Researcher: This site on an OsmC family protein from Eubacteriales mixes greasy side chains with charged and polar ones, mostly on helices. How can a minibinder cover the hydrophobic patches without stranding the charges beside them?

The target sequence is: MIISKSKEEKYCTEVSNENTFIISDVTKEKGGSGEYFRPHDLLCAGLASCLNITTRMVLERKKITYENVIVKVDLDRSDEEKTKFIYDIDIIGDISKETKELIINIAKNCPVKNTLSKEIEFAQASR

The starting binder, 64 residues long, is: NAAVESAATKLAAFLMDKDDMGAVYKEFPKVTAGLTDEEKQEAYRITMIEYRDMKEFMRKVNKQ

Computed backbone of the complex, before any changes:
């Protein structure tokens, strides 16, 4: 379960699970500190983390040595009718272009992306 | 055979991207151009083995 709690600073928010926490806030223009992840950054962080881990799982299953995996995720909300996640998976290592393309085409269907690709429903918990 | 393996890697990458055998049918002649009939058959065989293995692996990865 994820729990968020207000902190003393305006809009500063502690977001935690059973093991750890992060700080979330808004931009200075919106009255926050501007020094922490914004809520939409956390959506991108979830996808970027999942793509990175899944890419490494695929590389390791295929027994391919790699130096690093770098994933970039951005969120385009300019269209009122849809939200677009823009992602880039970069595999760093002595690996052919064709093999990198294969790994990326496998890994791009990671668990978080599949979750985000389903019909999204919001249910308010009973008190 | 390196040429066969390279063709199979490209086909498997394409098939994982499209997840559609109809699209693979159109791409197969391009990727296997210059291969013998025997090499084309082997490239297709390797592609389908890789595709099935990776689909099952990713099915397990996506089980939450």
């Amino acid at each position: 379960m994820i729990i968020s709690k207000s902190k003393e600073e305006k809009y500063c928010t502690e977001v935690s699970n059973e093991n750890t926490f992060i700080i979330s806030d808004v931009t200075k223009e919106k009255g926050g500190s501007g020094e922490y992840f914004r809520p939409h950054d956390l959506l991108c962080a979830g996808l970027a983390s999942c793509l990175n881990i899944t890419t490494r799982m695929v590389l390791e299953r295929k027994k391919i040595t790699y130096e690093n995996v770098i994933v970039k995720v951005d969120l385009d909300r300019s269209d009122e009718e849809k939200t677009k996640f823009i992602y880039d998976i970069d595999i760093i290592g002595d690996i052919s272009k064709e093999t990198k393309e294969l790994i990326i085409n496998i890994a791009k269907n990671c668990p978080v992306k599949n979750t985000l690709s389903k019909e999204i429903e919001f249910a308010q918990a009973s008190r | 055979n390196a040429a066969v393996e390279s063709a199979a890697t490209k086909l498997a990458a394409f098939l994982m991207d499209k997840d559609d055998m109809g699209a693979v049918y159109k791409e197969f002649p391009k990727v296997t151009a210059g291969l013998t009939d025997e090499e084309k058959q082997e490239a297709y065989r390797i592609t389908m083995i890789e595709y099935r293995d990776m689909k099952e692996f990713m099915r397990k990865v996506n089980k939450q």

Modeller: Every structure and binding effect here is computed, and none is measured. The binder uses its first and third helices. Helix 1 lies along the target's Glu98, Leu102, Asn105 and Lys108, while helix 3 covers the target's Met57, Val58, Arg61 and Pro111. Both reach its Ile106.

Researcher: What happens with D17L, E50Q, F57H and V61Q together?

Modeller: Predicted affinity decreases sharply. The edits remove the binder's Asp17 salt bridge to target Lys108, neutralize its Glu50, and put polar groups where its Phe57 and Val61 cover the target's Met57, Val58 and Pro111. No reliable pose emerges, and no single edit can be blamed.

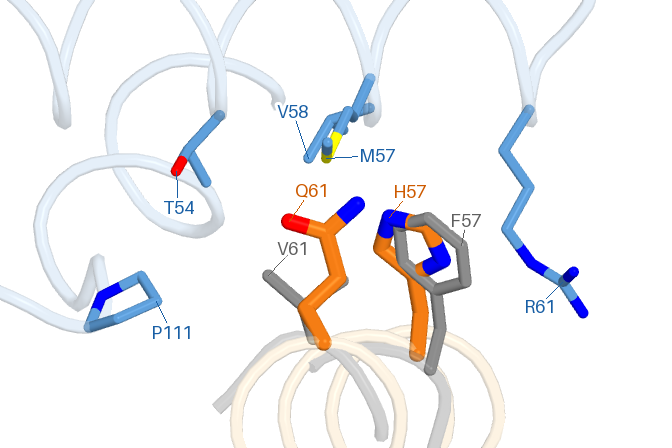
F57H and V61Q, laid onto the earlier pose near target Met57, Val58, Arg61 and Pro111, with old side chains gray, new ones orange and target residues blue. The close-ups each come from a single predicted structure, whose polar contacts are dashed; a bond that most other predictions lack is treated as absent in the text.

Researcher: And K10Y alone?

Modeller: It is predicted to destabilize the complex. The binder's Lys10 rests against target Glu98, and a bulky, neutral ring probably suits that acidic neighbour less well. The variant's placement is uncertain, so this is an inference.

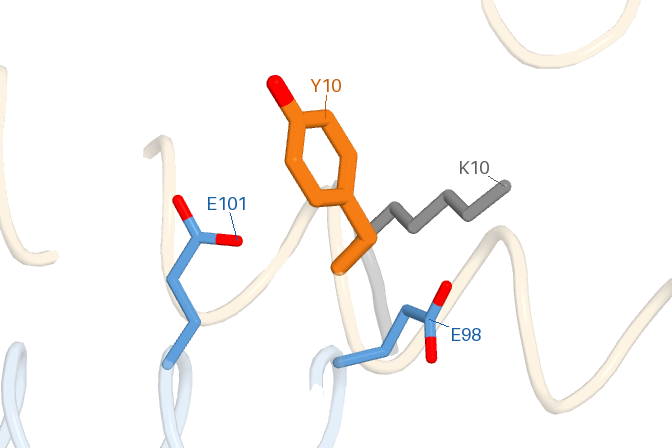
K10Y, laid onto the earlier pose beside target Glu98 and Glu101.

Researcher: How does M16L fare?

Modeller: The modelled interface deteriorates. The binder's Met16 lies against target Asn105 and Ile106. Leucine is also hydrophobic but has less reach, which may matter here, though there is no dependable pose to confirm it.

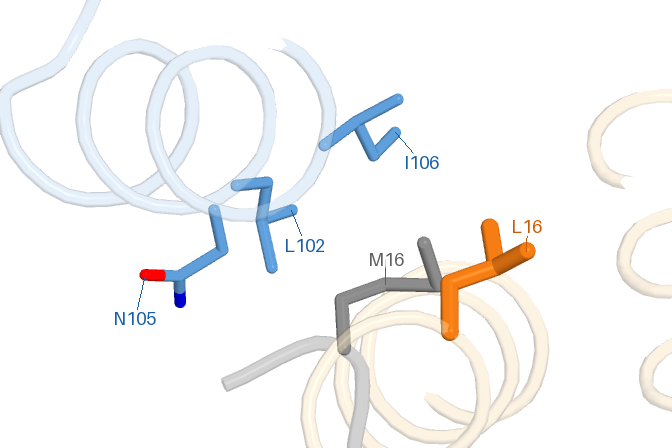
M16L beside target Leu102, Asn105 and Ile106.

Researcher: What about K10T, F57L, N62G and Q64R?

Modeller: Predicted affinity decreases, and the docking becomes uncertain. The binder's Asn62 hydrogen-bonds to the target's Asn109 backbone and to Asn114, and glycine has no side chain to offer. The binder also loses its Phe57 ring and Lys10 charge, while its Gln64 has no steady contact to lose. These effects cannot be separated.

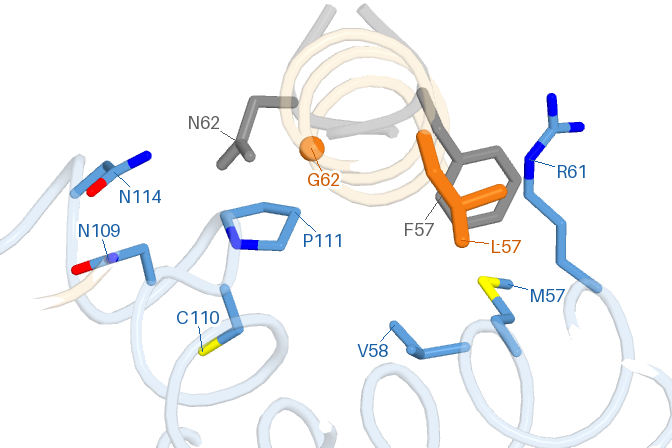
F57L and N62G, laid onto the earlier pose near target Met57, Arg61, Asn109, Pro111 and Asn114.

Researcher: Suppose we combine K10H, D17L, D53Y and V61L.

Modeller: That is predicted to destabilize the complex severely, leaving no trustworthy pose. Two salt bridges become impossible, from binder Asp17 to target Lys108 and from binder Asp53 to target Arg61. Their loss is a plausible cause, but the edits facing target Glu98 and Pro111 could contribute.

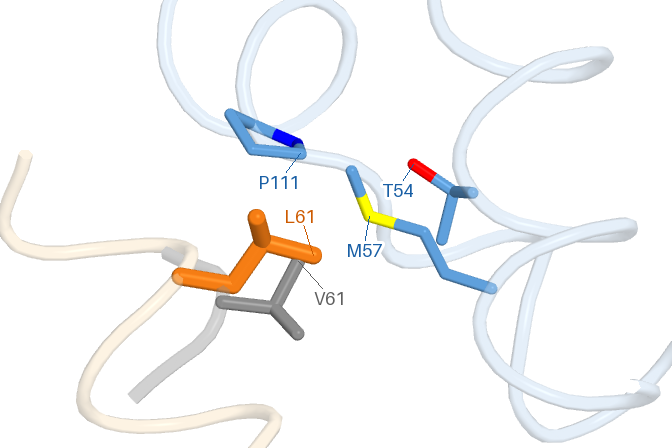
V61L beside target Thr54, Met57 and Pro111.

Researcher: What does A23L do?

Modeller: The modelled interface improves, and this becomes the best design so far. Binder position 23, on helix 2, makes no steady target contact with either side chain, so contacts do not explain the gain. Leucine might help the binder's own packing.

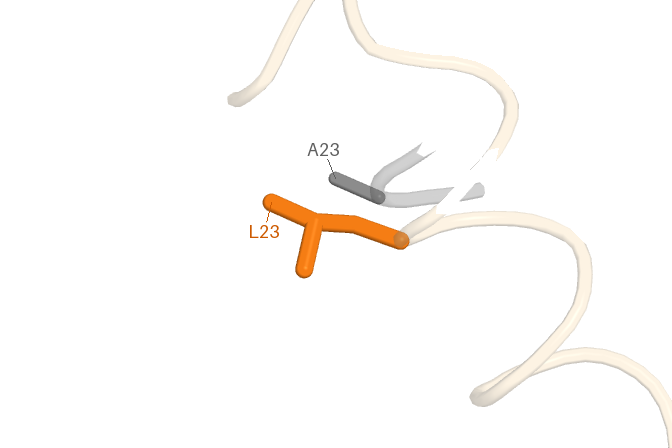
A23L, with no target residue close enough to draw.

Researcher: On that background, what about A13S with K26A?

Modeller: Predicted affinity increases, and both edits are carried forward. The binder's Ala13 sits against target Glu101 and Leu102, with a backbone hydrogen bond to Asn105. Serine keeps that bond and adds others to target Asn105 and the backbones of Glu101 and Leu102, although binder Glu50 loses touch with target Leu102. A small hydroxyl seems well suited to this close approach, but K26A, away from the interface, may share the credit.

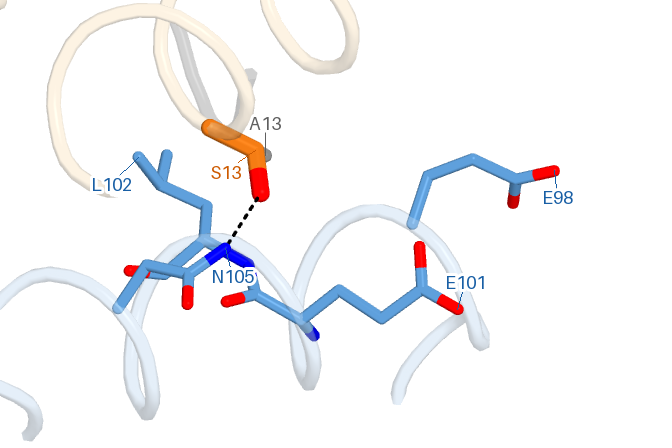
A13S among target Glu98, Glu101, Leu102 and Asn105.

Researcher: How about E50D and F57Y?

Modeller: The modelled interface deteriorates badly, with no convincing pose. In the best design so far, binder Glu50 forms a salt bridge with target Lys62, and binder Phe57 packs against target Met57, Val58 and Arg61. Aspartate may fall short of the lysine, or tyrosine's hydroxyl may fit poorly in that patch.

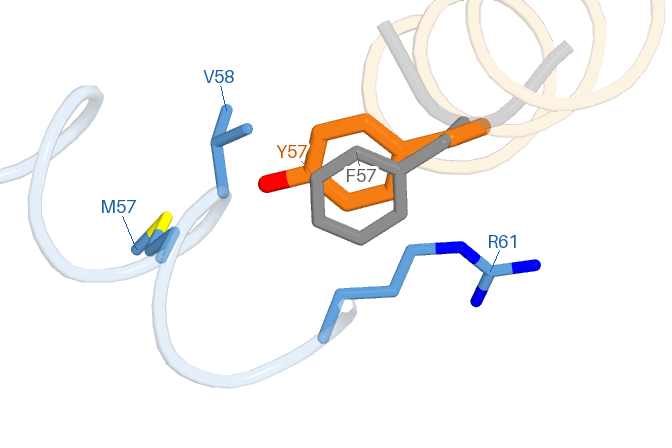
F57Y, laid onto the earlier pose against target Met57, Val58 and Arg61.

Researcher: What comes of K10R, A12V, D17W and M54L?

Modeller: A large decrease in predicted affinity. Tryptophan cannot replace binder Asp17's salt bridge, and leucine reshapes binder Met54, which touches target Arg61, Lys62 and Ile106. The other edits face target Glu98 and the edge of Leu102. Without a settled pose, the cause stays open.

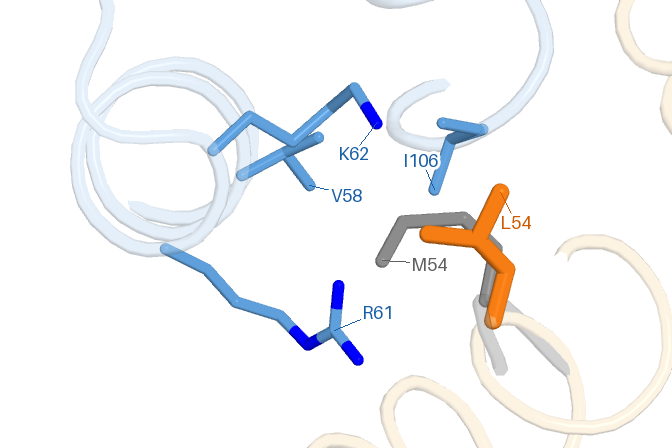
M54L among target Val58, Arg61, Lys62 and Ile106.

Researcher: And V24F?

Modeller: It is predicted to stabilize the complex, so it joins the best design so far. Neither side chain steadily touches the target. Elsewhere, binder Ser6 gains a hydrogen bond and Lys10 a salt bridge, both to target Glu98, while binder Ser13 loses its bond to the target's Leu102 backbone. Perhaps the ring on helix 2 adjusts how helix 1 sits.

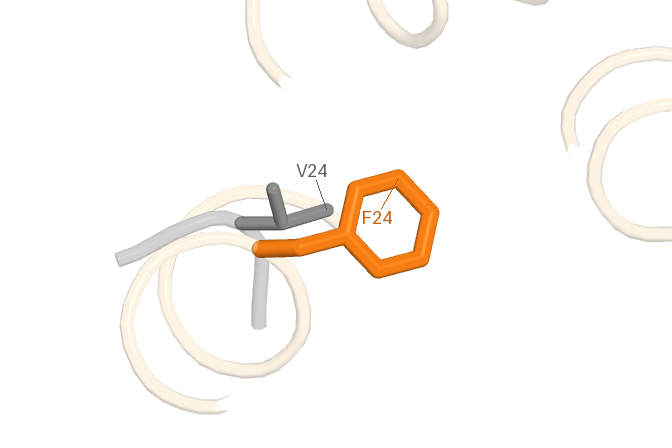
V24F, with no target residue within drawing range.

Researcher: What does M16F change?

Modeller: Predicted affinity is essentially unchanged, and the edit is not kept. The ring retains methionine's contacts with target Asn105 and Ile106 and adds Leu102, while binder Met54 shifts from target Lys62 to Val58. More contact need not mean a better interface.

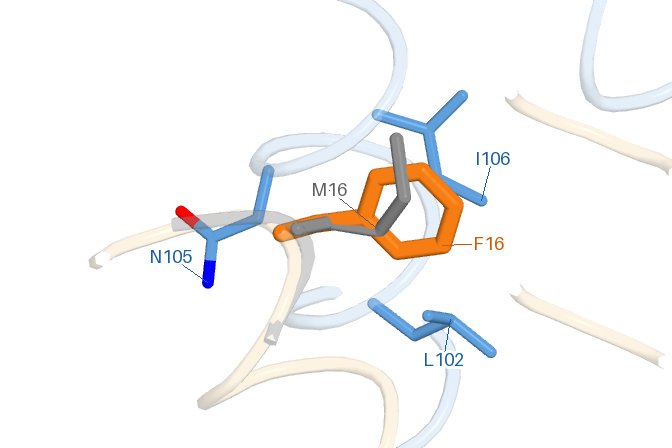
M16F beside target Leu102, Asn105 and Ile106.

Researcher: And K10R paired with M16F?

Modeller: The modelled interface is about as good as before, so the best design so far stands. Binder Phe16 again reaches target Leu102. Binder Arg10 lies against target Glu98, but without the salt bridge that lysine makes.

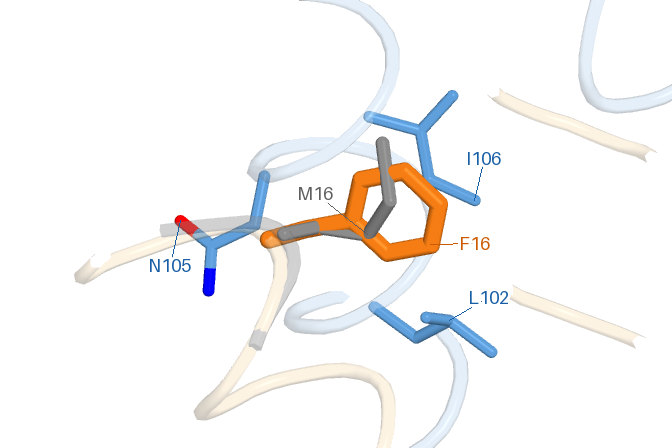
M16F, from the paired variant, with target Leu102, Asn105 and Ile106.

Researcher: What about K10R, M16F, T47V and K60E?

Modeller: Predicted affinity increases, and all four are carried forward. Binder Arg10 now forms the salt bridge with target Glu98, and binder Phe16 keeps its wider contact. Since the first two edits are neutral as a pair, T47V, K60E or both seem to make the difference in this setting. Neither position steadily contacts the target, so the effect is presumably indirect.

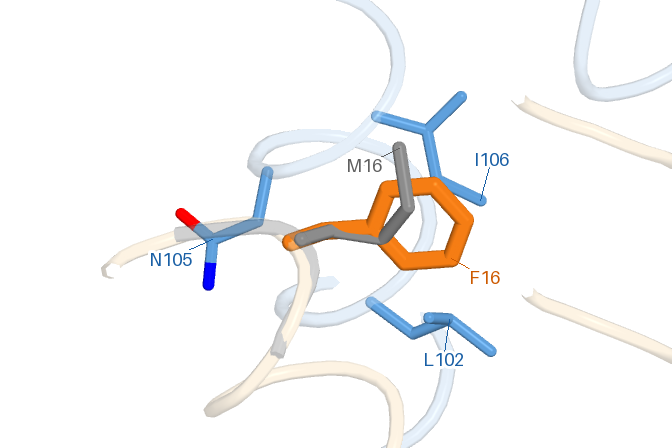
M16F, from the four-edit variant, with target Leu102, Asn105 and Ile106.

Researcher: How does E50K fare?

Modeller: It is predicted to destabilize the complex greatly. The edit turns binder Glu50, the salt-bridge partner of target Lys62, into a like charge. Repulsion in place of attraction is the likely reason, although the variant cannot be placed with confidence.

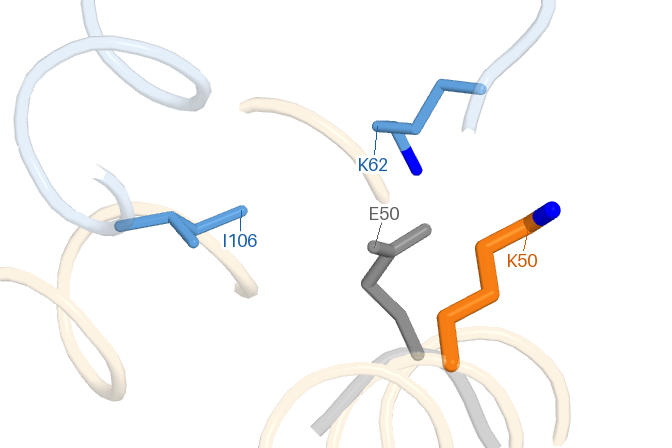
E50K near target Lys62 and Ile106.

Researcher: What about S6N with F57H?

Modeller: Predicted affinity decreases steeply, and no clear pose remains. Asparagine may disturb binder Ser6's hydrogen bond to target Glu98, and histidine is a smaller, more polar cover for target Met57 and Val58. Every variant replacing binder Phe57 fares poorly, but each also carries other edits.

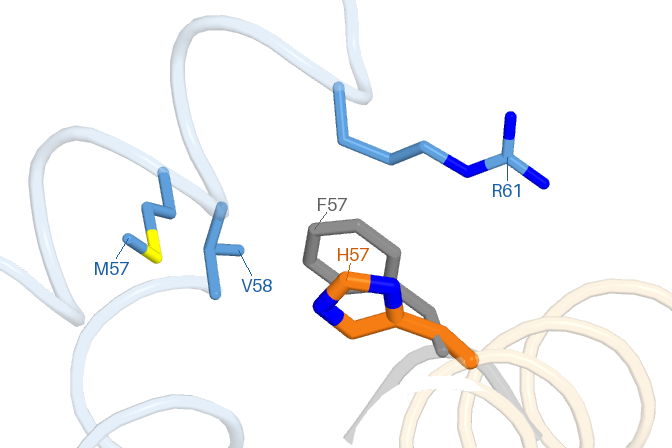
F57H, laid onto the earlier pose against target Met57, Val58 and Arg61.

Researcher: And R10D?

Modeller: The modelled interface deteriorates. Binder Arg10's salt bridge with target Glu98 disappears, aspartate only grazes that residue, and binder Ser6 loses its hydrogen bond to it too. Together with the tyrosine result, this suggests the position needs a long, positive side chain.

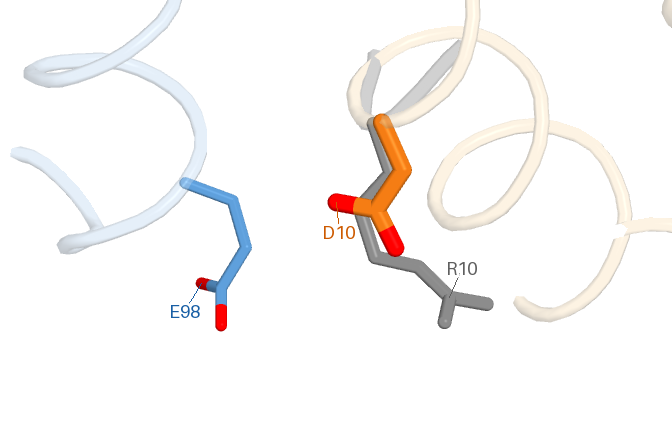
R10D beside target Glu98.

Researcher: What if we revert with F16M?

Modeller: Predicted affinity holds about level, and phenylalanine stays. Methionine gives up target Leu102 but keeps Asn105 and Ile106, and binder Met54 returns from target Val58 to Lys62. Either side chain appears to span this gap adequately.

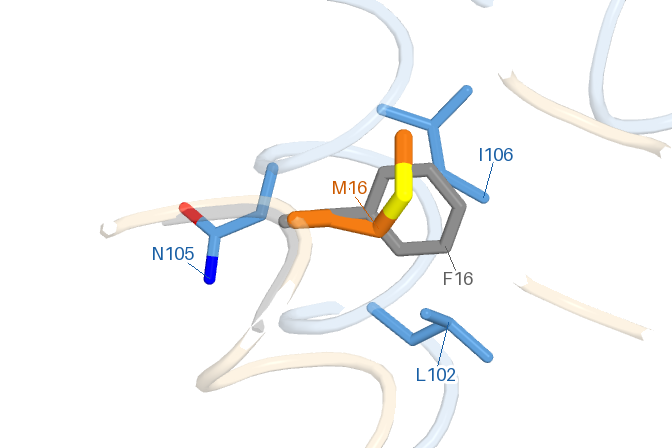
F16M beside target Leu102, Asn105 and Ile106.

Researcher: What does D17L do alone?

Modeller: It causes a large decrease in predicted affinity. Binder Asp17 lies against target Asn105 and pairs with Lys108, whereas leucine offers that polar patch neither charge nor hydrogen bonds. No credible pose shows the details, but this edit alone could account for the earlier variants containing it.

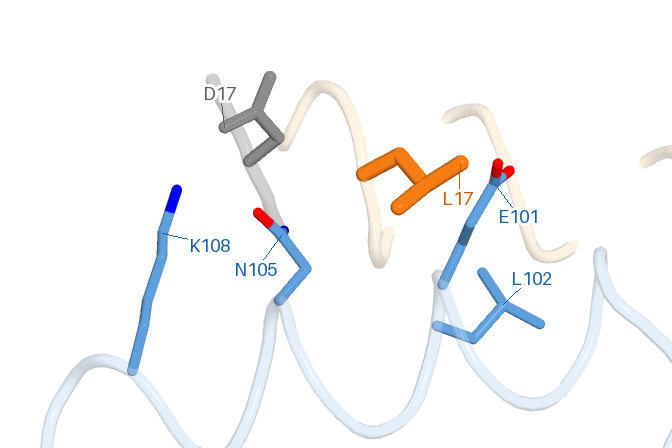
D17L among target Glu101, Leu102, Asn105 and Lys108.

Researcher: Which design is best overall?

Modeller: The one carrying K10R, A13S, M16F, A23L, V24F, K26A, T47V and K60E. Its interface is confidently modelled, and its predicted affinity is far above that of the start.

Its sequence is: NAAVESAATRLASFLFDKDDMGLFYAEFPKVTAGLTDEEKQEAYRIVMIEYRDMKEFMREVNKQ

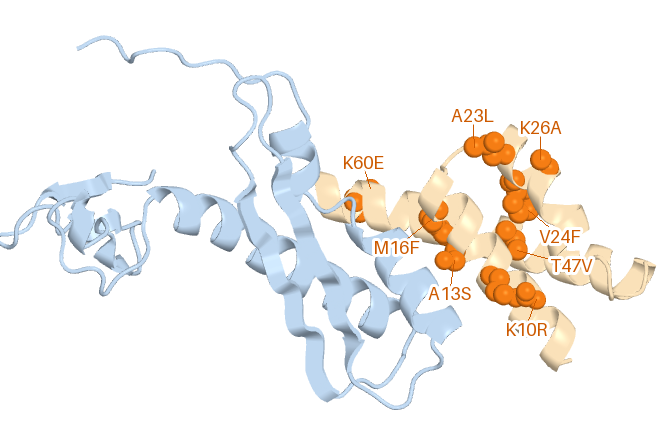
The final complex, with the target pale blue, the binder pale orange and side chains that differ from the start as orange spheres.

Researcher: So what does this target want from a binder?

Modeller: The predictions favor matched charges around a hydrophobic centre. The binder needs Asp17 facing target Lys108, Glu50 facing target Lys62, and lysine or arginine at position 10 facing target Glu98. Methionine or phenylalanine suits binder position 16, over target Ile106.

The best design also uses its Met54, Phe57, Met58 and Val61 to cover the patch from target Thr54 to Pro111, with Ser6, Ser13 and Asn62 supplying hydrogen bonds, though none of these is changed in isolation. Larger hydrophobic side chains at binder positions 23 and 24 are favored despite lying off the interface.

The predictions argue against reversing the charge at binder positions 10 or 50, tyrosine at 10, and leucine at 16 or 17. Less certainly, they also discourage replacing binder Phe57.